Designing an antibody Fv against a DUF5082 protein

The target is a DUF5082 domain-containing protein from Bacillaceae.

Target sequence: MADLTKILNLQTKLGTMRTQLGNTEDKIERLKKAKNALSTEQEMLHNHKARMNEPEIDGDAWRGNAASEHEDIRSELHVSYVAAQDRAEGMLSSIESEISNLQGEASRCLTSILTMETSLQTLRNRLST

Starting Fv, numbered sequentially along each chain: VH: QVQLQESGPGLVKPSETLSLTCTVSGFLDSLYLEHWVRQAPGKGLEWLGVIYVAGFTLYNTPFTSRLTISVDTSKNQFSLKLSSVTAADTAVYYCARESFTSLDHWGQGTLVTVSS VL: EIVLTQSPDFQSVTPKEKVTITCRASQSIYNLLHWYQQKPDQSPKLLIKHISRLQSGIPSRFSGSGSGTDFTLTINSLEAEDAATYYCQQSYGWPYTFGQGTKLEIK

Modelled complex:
Amino acid sequence: MADLTKILNLQTKLGTMRTQLGNTEDKIERLKKAKNALSTEQEMLHNHKARMNEPEIDGDAWRGNAASEHEDIRSELHVSYVAAQDRAEGMLSSIESEISNLQGEASRCLTSILTMETSLQTLRNRLST
Amino acid sequence: QVQLQESGPGLVKPSETLSLTCTVSGFLDSLYLEHWVRQAPGKGLEWLGVIYVAGFTLYNTPFTSRLTISVDTSKNQFSLKLSSVTAADTAVYYCARESFTSLDHWGQGTLVTVSS
Amino acid sequence: EIVLTQSPDFQSVTPKEKVTITCRASQSIYNLLHWYQQKPDQSPKLLIKHISRLQSGIPSRFSGSGSGTDFTLTINSLEAEDAATYYCQQSYGWPYTFGQGTKLEIK
Repeated sequence: MADLTKILNLQTKLGTMRTQLGNTEDKIERLKKAKNALSTEQEMLHNHKARMNEPEIDGDAWRGNAASEHEDIRSELHVSYVAAQDRAEGMLSSIESEISNLQGEASRCLTSILTMETSLQTLRNRLST
Repeated sequence: QVQLQESGPGLVKPSETLSLTCTVSGFLDSLYLEHWVRQAPGKGLEWLGVIYVAGFTLYNTPFTSRLTISVDTSKNQFSLKLSSVTAADTAVYYCARESFTSLDHWGQGTLVTVSS
Repeated sequence: EIVLTQSPDFQSVTPKEKVTITCRASQSIYNLLHWYQQKPDQSPKLLIKHISRLQSGIPSRFSGSGSGTDFTLTINSLEAEDAATYYCQQSYGWPYTFGQGTKLEIK
């Protein structure tokens, strides 16, 4: 009777812990998808930055004041792209750190599950003999 | 992306021991469980057992007296030995990896025939 | 042990039709029910985990639903490459068990 009650309690706790492990896995997968999407955005920002540095056509009417204003606008766009790249890099680092933390949580959860499964198997073997 | 590949003899005589190895192209890790599953010709999938890199094993009830699953972390391999085989043990044998809660990576499978 | 019973065992279907496969567990397995596809001479491939979470690279015409003991795999607008055997599998407890399989063929 005591062993049967222990078996039922372990089964319930195992079900809960396996559900928790699945939820942690789902979080990791969502973060991996976010990481991939952000990596694609960072690559697009890099390509836009490269195109901003392409040579201009020489010899037009832009020299005097118009050329100075064009340079100012170009400089502001460049700073904006660099800032966006820095934010993306910081977000990627944070995502990678959270994935690592969640993987550690998953490993600890799995170890606890295996410990309880060993106990459950021992109890079941006693009842079947 | 991890890959699993089964290897071993394709023909085993009755009463002898079936022995297979699964080679993992990545590494054996504390996040994963490694499984053996088999499928008799024309039949469904039958779960055989599981091993964890630290040595935990659990076998399906009909196989507890005949089945041994082991791991060699230095070779990134885990193995199956099934003793006292009969024709009923003829099947395709799969190794599979459990990432968290489901069997998300499978080997290509290897047919083992038990015949005189 | 937890028994999973699939229905139907076999189904011959016309392309573009909706296909429904059911899996019934002998006890509550919460959301720890997964679906696999196995094409002839191939290893099983995970389609859906936790009832309804579609795996990467699996077409959106596949979906899963259900709870507790009754689960459904749905294929909306069947394609020819979907001809295969489908298995449900529970990870609520060891021993892990599979349903007996549902074979889909194209008319």

Every structure and outcome here is a computed prediction, not an experimental measurement.

1. In the starting design, our first template, light Y96 packs against target R18 and hydrogen-bonds to it, while heavy E98 grazes the same arginine. Does heavy E98S/light Y96L improve binding? Result: No, predicted binding falls sharply, with no reliable pose. Losing either the hydroxyl or the nearby negative charge could leave R18 poorly accommodated.

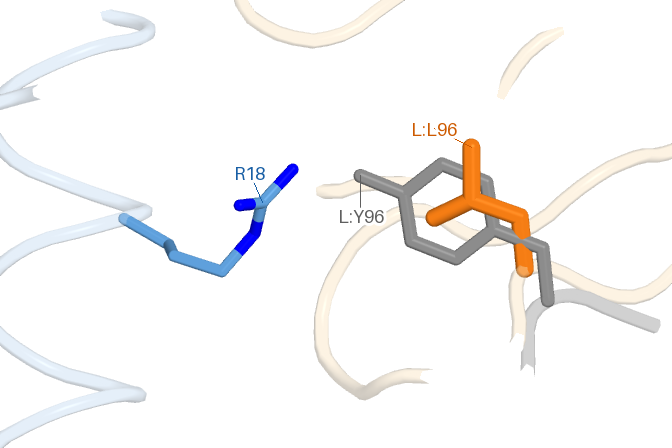
Light Y96L beside target R18, with the old side chain gray, the new one orange and the target blue. Only one of the repeated predictions is pictured each time, with dashes for its possible hydrogen bonds; only those that persist from model to model count as bonds in the text.

2. Heavy F100 rests against target L21, E25 and A106, and heavy T101 touches L21 and hydrogen-bonds to E25. Which way does affinity move with heavy F100H/T101S? Result: Steeply downward in the prediction, with no settled placement. Both substitutions remove nonpolar surface, which may leave target L21 poorly covered.

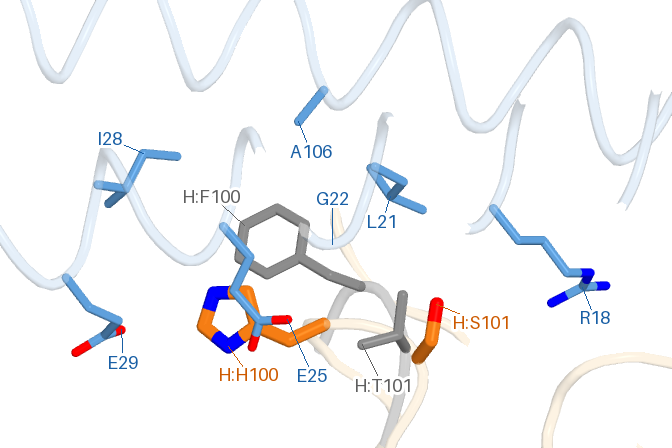
Heavy F100H/T101S laid onto the template's pose, near target L21, E25 and A106.

3. Heavy Y52 lies against target L110 and L114, and heavy F100 against L21, E25 and A106. What does heavy Y52M/F100H do to engagement? Result: It is expected to be much weaker, and no convincing complex forms. Changing aromatic contacts on two helices at once may cost too much packing.

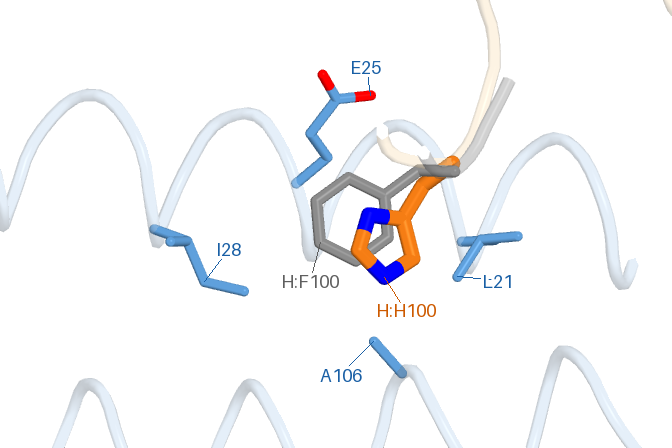
Heavy F100H among target L21, E25, I28 and A106.

4. Heavy L58 only brushes target Q121, whereas heavy T101 meets L21 and bonds to E25. Does heavy L58T/T101H bind better than the template? Result: No, modelled binding is far worse and the pose uncertain. Histidine may not fit where threonine sat, though heavy L58T could contribute.

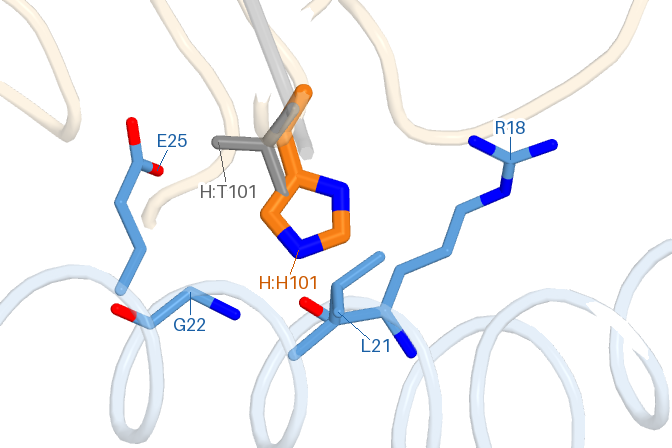
Heavy T101H laid onto the template's pose, near target R18, L21, G22 and E25.

5. Heavy Y32 has no lasting target contact, while light K49, a framework residue, forms a salt bridge with target E25. Where does heavy Y32M/light K49Y take affinity? Result: Far downward, as computed, leaving no dependable pose. Tyrosine cannot replace lysine's charge, so the missing salt bridge is a plausible cause.

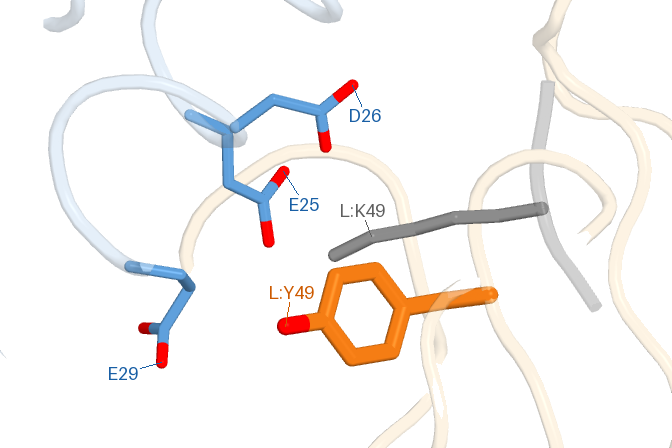
Light K49Y beside target E25, D26 and E29.

6. Heavy F100 contacts target L21, E25 and A106, and light R53 pairs with target D26 close to the like-charged R30. What follows from heavy F100D/light R53Y? Result: Much weaker predicted engagement, with no clear docking position. Adding an acid and removing a base probably both work against this acidic stretch of helix.

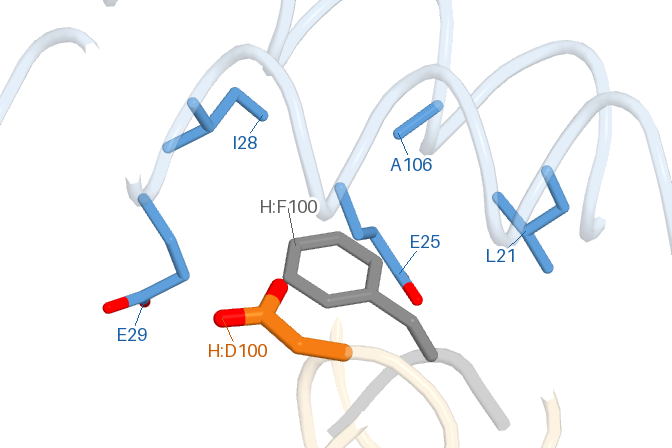
Heavy F100D among target L21, E25, I28, E29 and A106.

7. Heavy F100 and T101 share target L21 and E25 as partners. Does the hydrophobic pair heavy F100L/T101M improve binding? Result: No, computed binding drops heavily and no trustworthy pose emerges. Hydrophobicity alone seems insufficient here, where the ring's shape, threonine's hydrogen bond or both may matter.

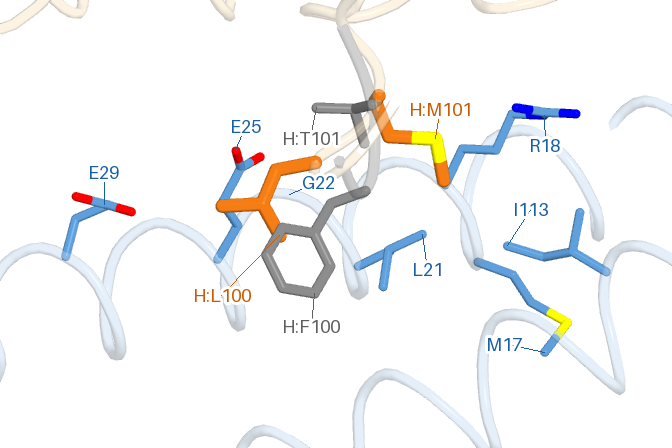
Heavy F100L/T101M laid onto the template's pose, near target M17, L21, E25 and I113.

8. Light W94, in CDR-L3, leans on target L114 and E117. Which way does affinity move with light W94F? Result: Upward in the prediction, and this variant becomes the template. Light F94 keeps only the E117 contact, while heavy F100 gains one with target I28. The smaller ring may let the Fv settle more comfortably.

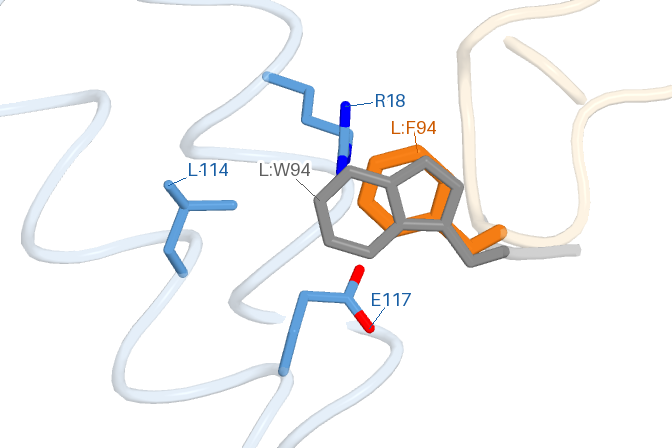
Light W94F beside target R18, L114 and E117.

9. Heavy S30, in CDR-H1, hydrogen-bonds to target S107. What is the consequence of heavy S30A? Result: Essentially no change in predicted engagement, so the template stays. Alanine only grazes target S107 and L110, and light R53 sits near target R30 again. The lost bond may be worth little because water can replace it.

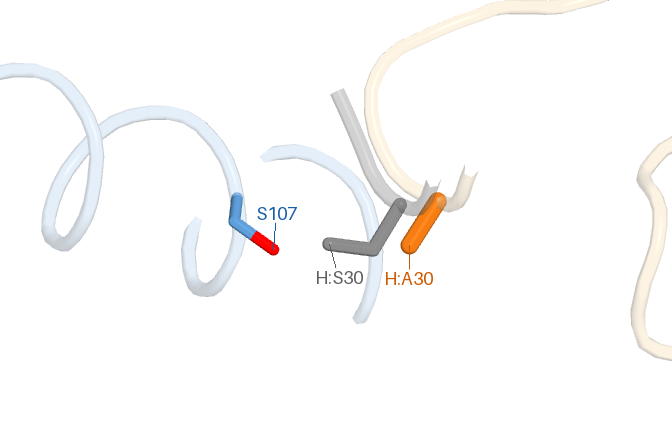
Heavy S30A beside target S107.

10. Heavy F100 now touches target L21, E25, I28 and A106, while light R53 forms salt bridges with D26 and E29. Does heavy F100Y/light R53K improve on the template? Result: Yes, predicted binding improves, and both substitutions carry forward. Tyrosine keeps the same partners, and lysine bridges only to target D26. Ring and charge are preserved, but the contacts do not explain the gain.

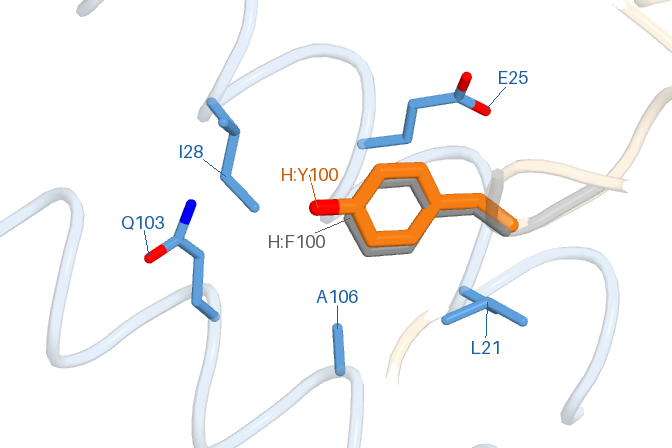
Heavy F100Y among target L21, E25, I28, Q103 and A106.

11. Light L32 rests on target R18, and light K49 pairs with target E25 and E29. Where does affinity go with light L32E/K49R? Result: Sharply downward, as modelled, with no reliable pose. Although the charges look complementary, glutamate may sacrifice useful packing along target R18, or the bulkier arginine may not fit at light 49.

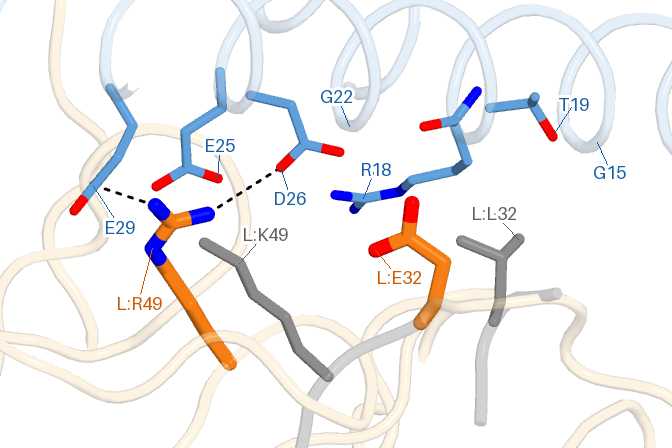
Light L32E/K49R near target R18, E25, D26 and E29.

12. Light Y96 still packs against target R18 and hydrogen-bonds to it. What does light Y96L alone do to engagement? Result: Predicted engagement holds level, and the template keeps tyrosine. Leucine makes no steady contact and heavy F56 loses target E117, but heavy Y52 gains hydrogen bonds to target T111 and the S107 backbone, perhaps compensating. This casts suspicion on heavy E98S in variant 1, although the template has since changed.

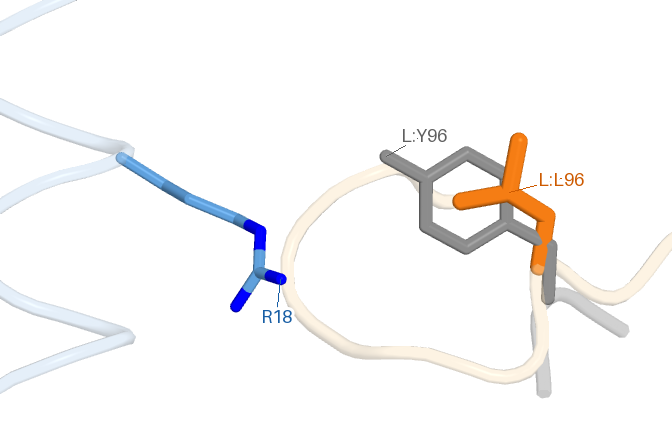
Light Y96L beside target R18.

13. Light F94 sits against target E117. Does light F94L bind better? Result: No, computed binding is on a par, and the template is unchanged. Leucine still touches E117, and the backbones of light L94 and S91 hydrogen-bond to target R124 and R18, respectively. An aromatic ring appears optional here.

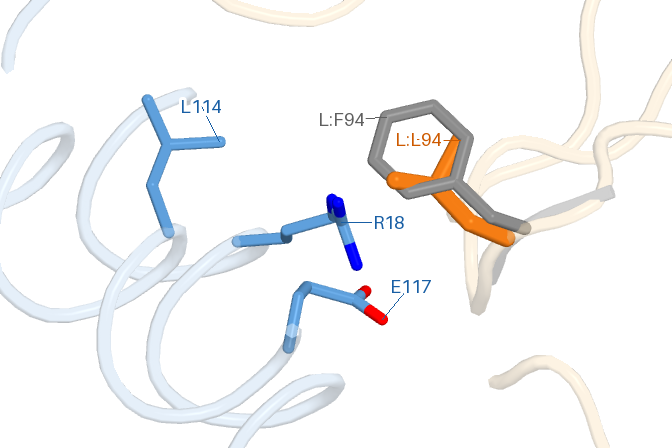
Light F94L beside target R18, L114 and E117.

14. In CDR-L1, light Y30 skims target T12 and T19, and light N31 scarcely reaches T19. Which way does light Y30N/N31I move affinity? Result: Upward in the prediction, giving a new template. Light N30 packs against target T19 and light I31 against G22. Light H50 gains packing and a hydrogen bond with target E25, while heavy Y100 loses L21. Glycine leaves room on a helix that isoleucine may fill, though neither substitution can be credited alone.

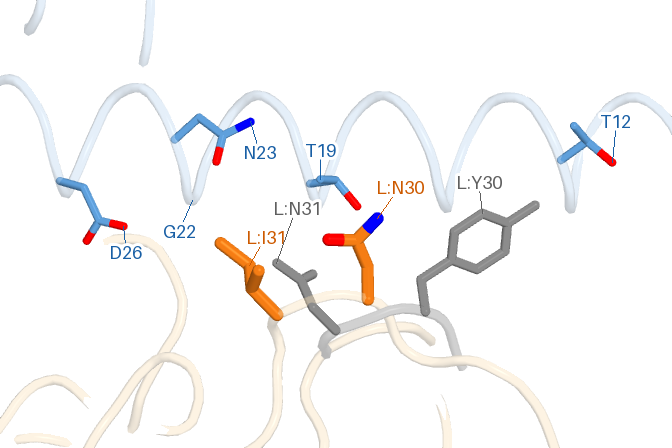
Light Y30N/N31I near target T12, T19, G22, N23 and D26.

15. Heavy Y100 contacts target E25, I28 and A106, and light F94 touches target R18 and E117. What follows from heavy Y100F/light F94R? Result: About the same expected engagement, so neither is kept. Heavy F100 trades target I28 for L21. Light R94 forms a salt bridge with target E117 but lies close to R18, which loses its hydrogen bond to light Y96. Repulsion may offset the new bridge and the extra contacts made by heavy L31, Y52 and F56.

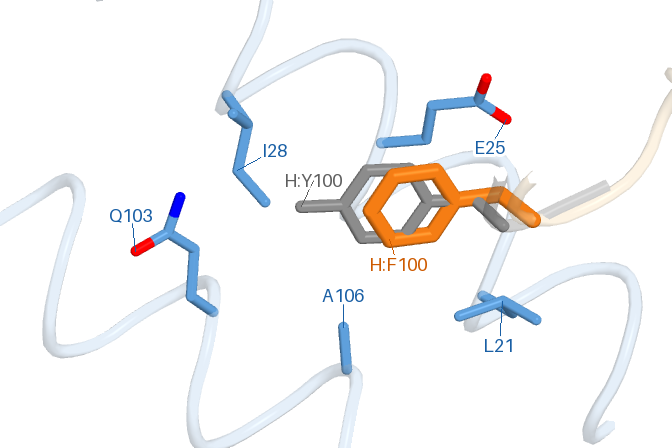
Heavy Y100F among target L21, E25, I28, Q103 and A106.

16. Heavy Y52 covers target L110 and L114, while heavy T101 touches L21 and bonds to E25. Does heavy Y52S/T101Y improve binding? Result: No, predicted binding declines severely, with no settled pose. Serine probably uncovers the leucines, and tyrosine may crowd threonine's site.

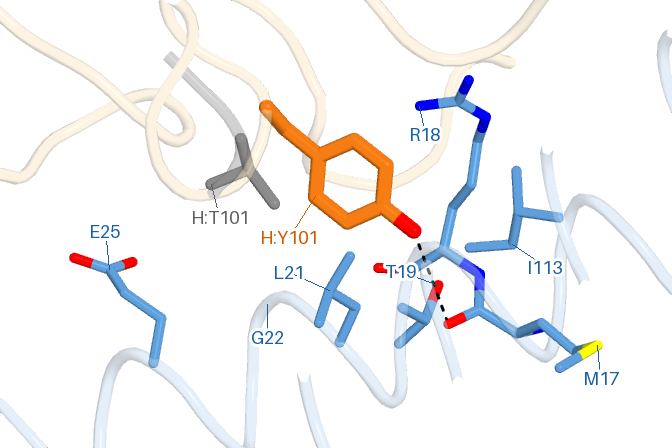
Heavy T101Y near target M17, R18, L21, E25 and I113.

17. Light K49 bridges to target E25 and E29, and light F94 lies against target R18 and E117. Where does light K49N/F94E send affinity? Result: Far downward, as computed, and the Fv adopts a different pose. Light N49 has no steady partner, and light E94 merely brushes target K13 and T16. Losing the salt bridges and placing an acid near target E117 may both disfavor the original arrangement.

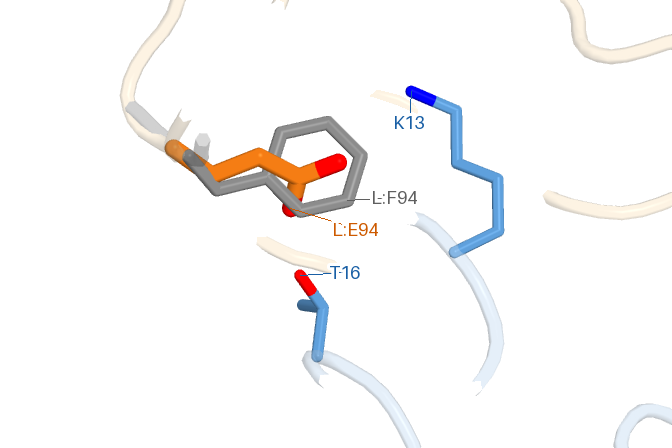
Light F94E near target K13 and T16, with the template laid onto the new pose.

The best design is variant 14, which carries heavy F100Y and light Y30N/N31I/R53K/W94F. It has a confidently modelled interface and is predicted to bind far better than the starting Fv.

Final sequence: VH: QVQLQESGPGLVKPSETLSLTCTVSGFLDSLYLEHWVRQAPGKGLEWLGVIYVAGFTLYNTPFTSRLTISVDTSKNQFSLKLSSVTAADTAVYYCARESYTSLDHWGQGTLVTVSS VL: EIVLTQSPDFQSVTPKEKVTITCRASQSINILLHWYQQKPDQSPKLLIKHISKLQSGIPSRFSGSGSGTDFTLTINSLEAEDAATYYCQQSYGFPYTFGQGTKLEIK

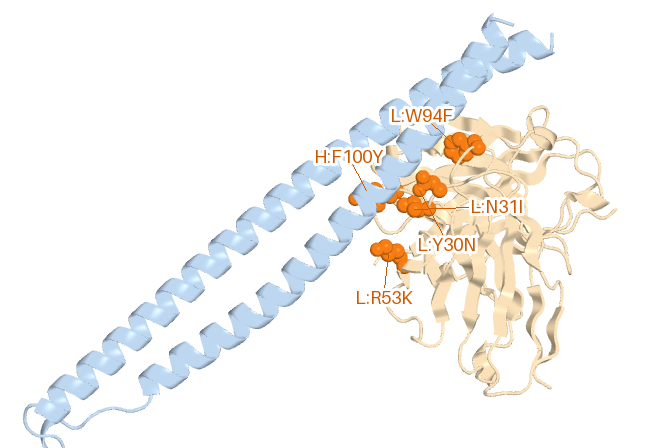
The final complex, with the target pale blue, the binder pale orange and side chains that differ from the start as orange spheres.

Against this target, the predictions favor nonpolar packing along the helices together with positive charge facing target E25, D26 and E29. Heavy L33, Y52 and F56 cover the patch at target L110 and L114. In CDR-H3, the preferred pairing is tyrosine or phenylalanine at heavy 100 with threonine at heavy 101, which hydrogen-bonds to target E25.

On the light chain, they favor lysines at 49 and 53, N30 and I31 against target T19 and G22, and L32 along target R18. Phenylalanine suits light 94 better than tryptophan, and leucine does about as well. The hydrogen bonds from heavy S30 and light Y96 each appear dispensable.

The predictions discourage replacing heavy Y52, heavy T101 or light K49, and introducing acids at heavy 100, light 32 or light 94. Heavy E98 also looks worth keeping despite its slight contact. These warnings all come from paired substitutions, so the cost of each one alone remains uncertain.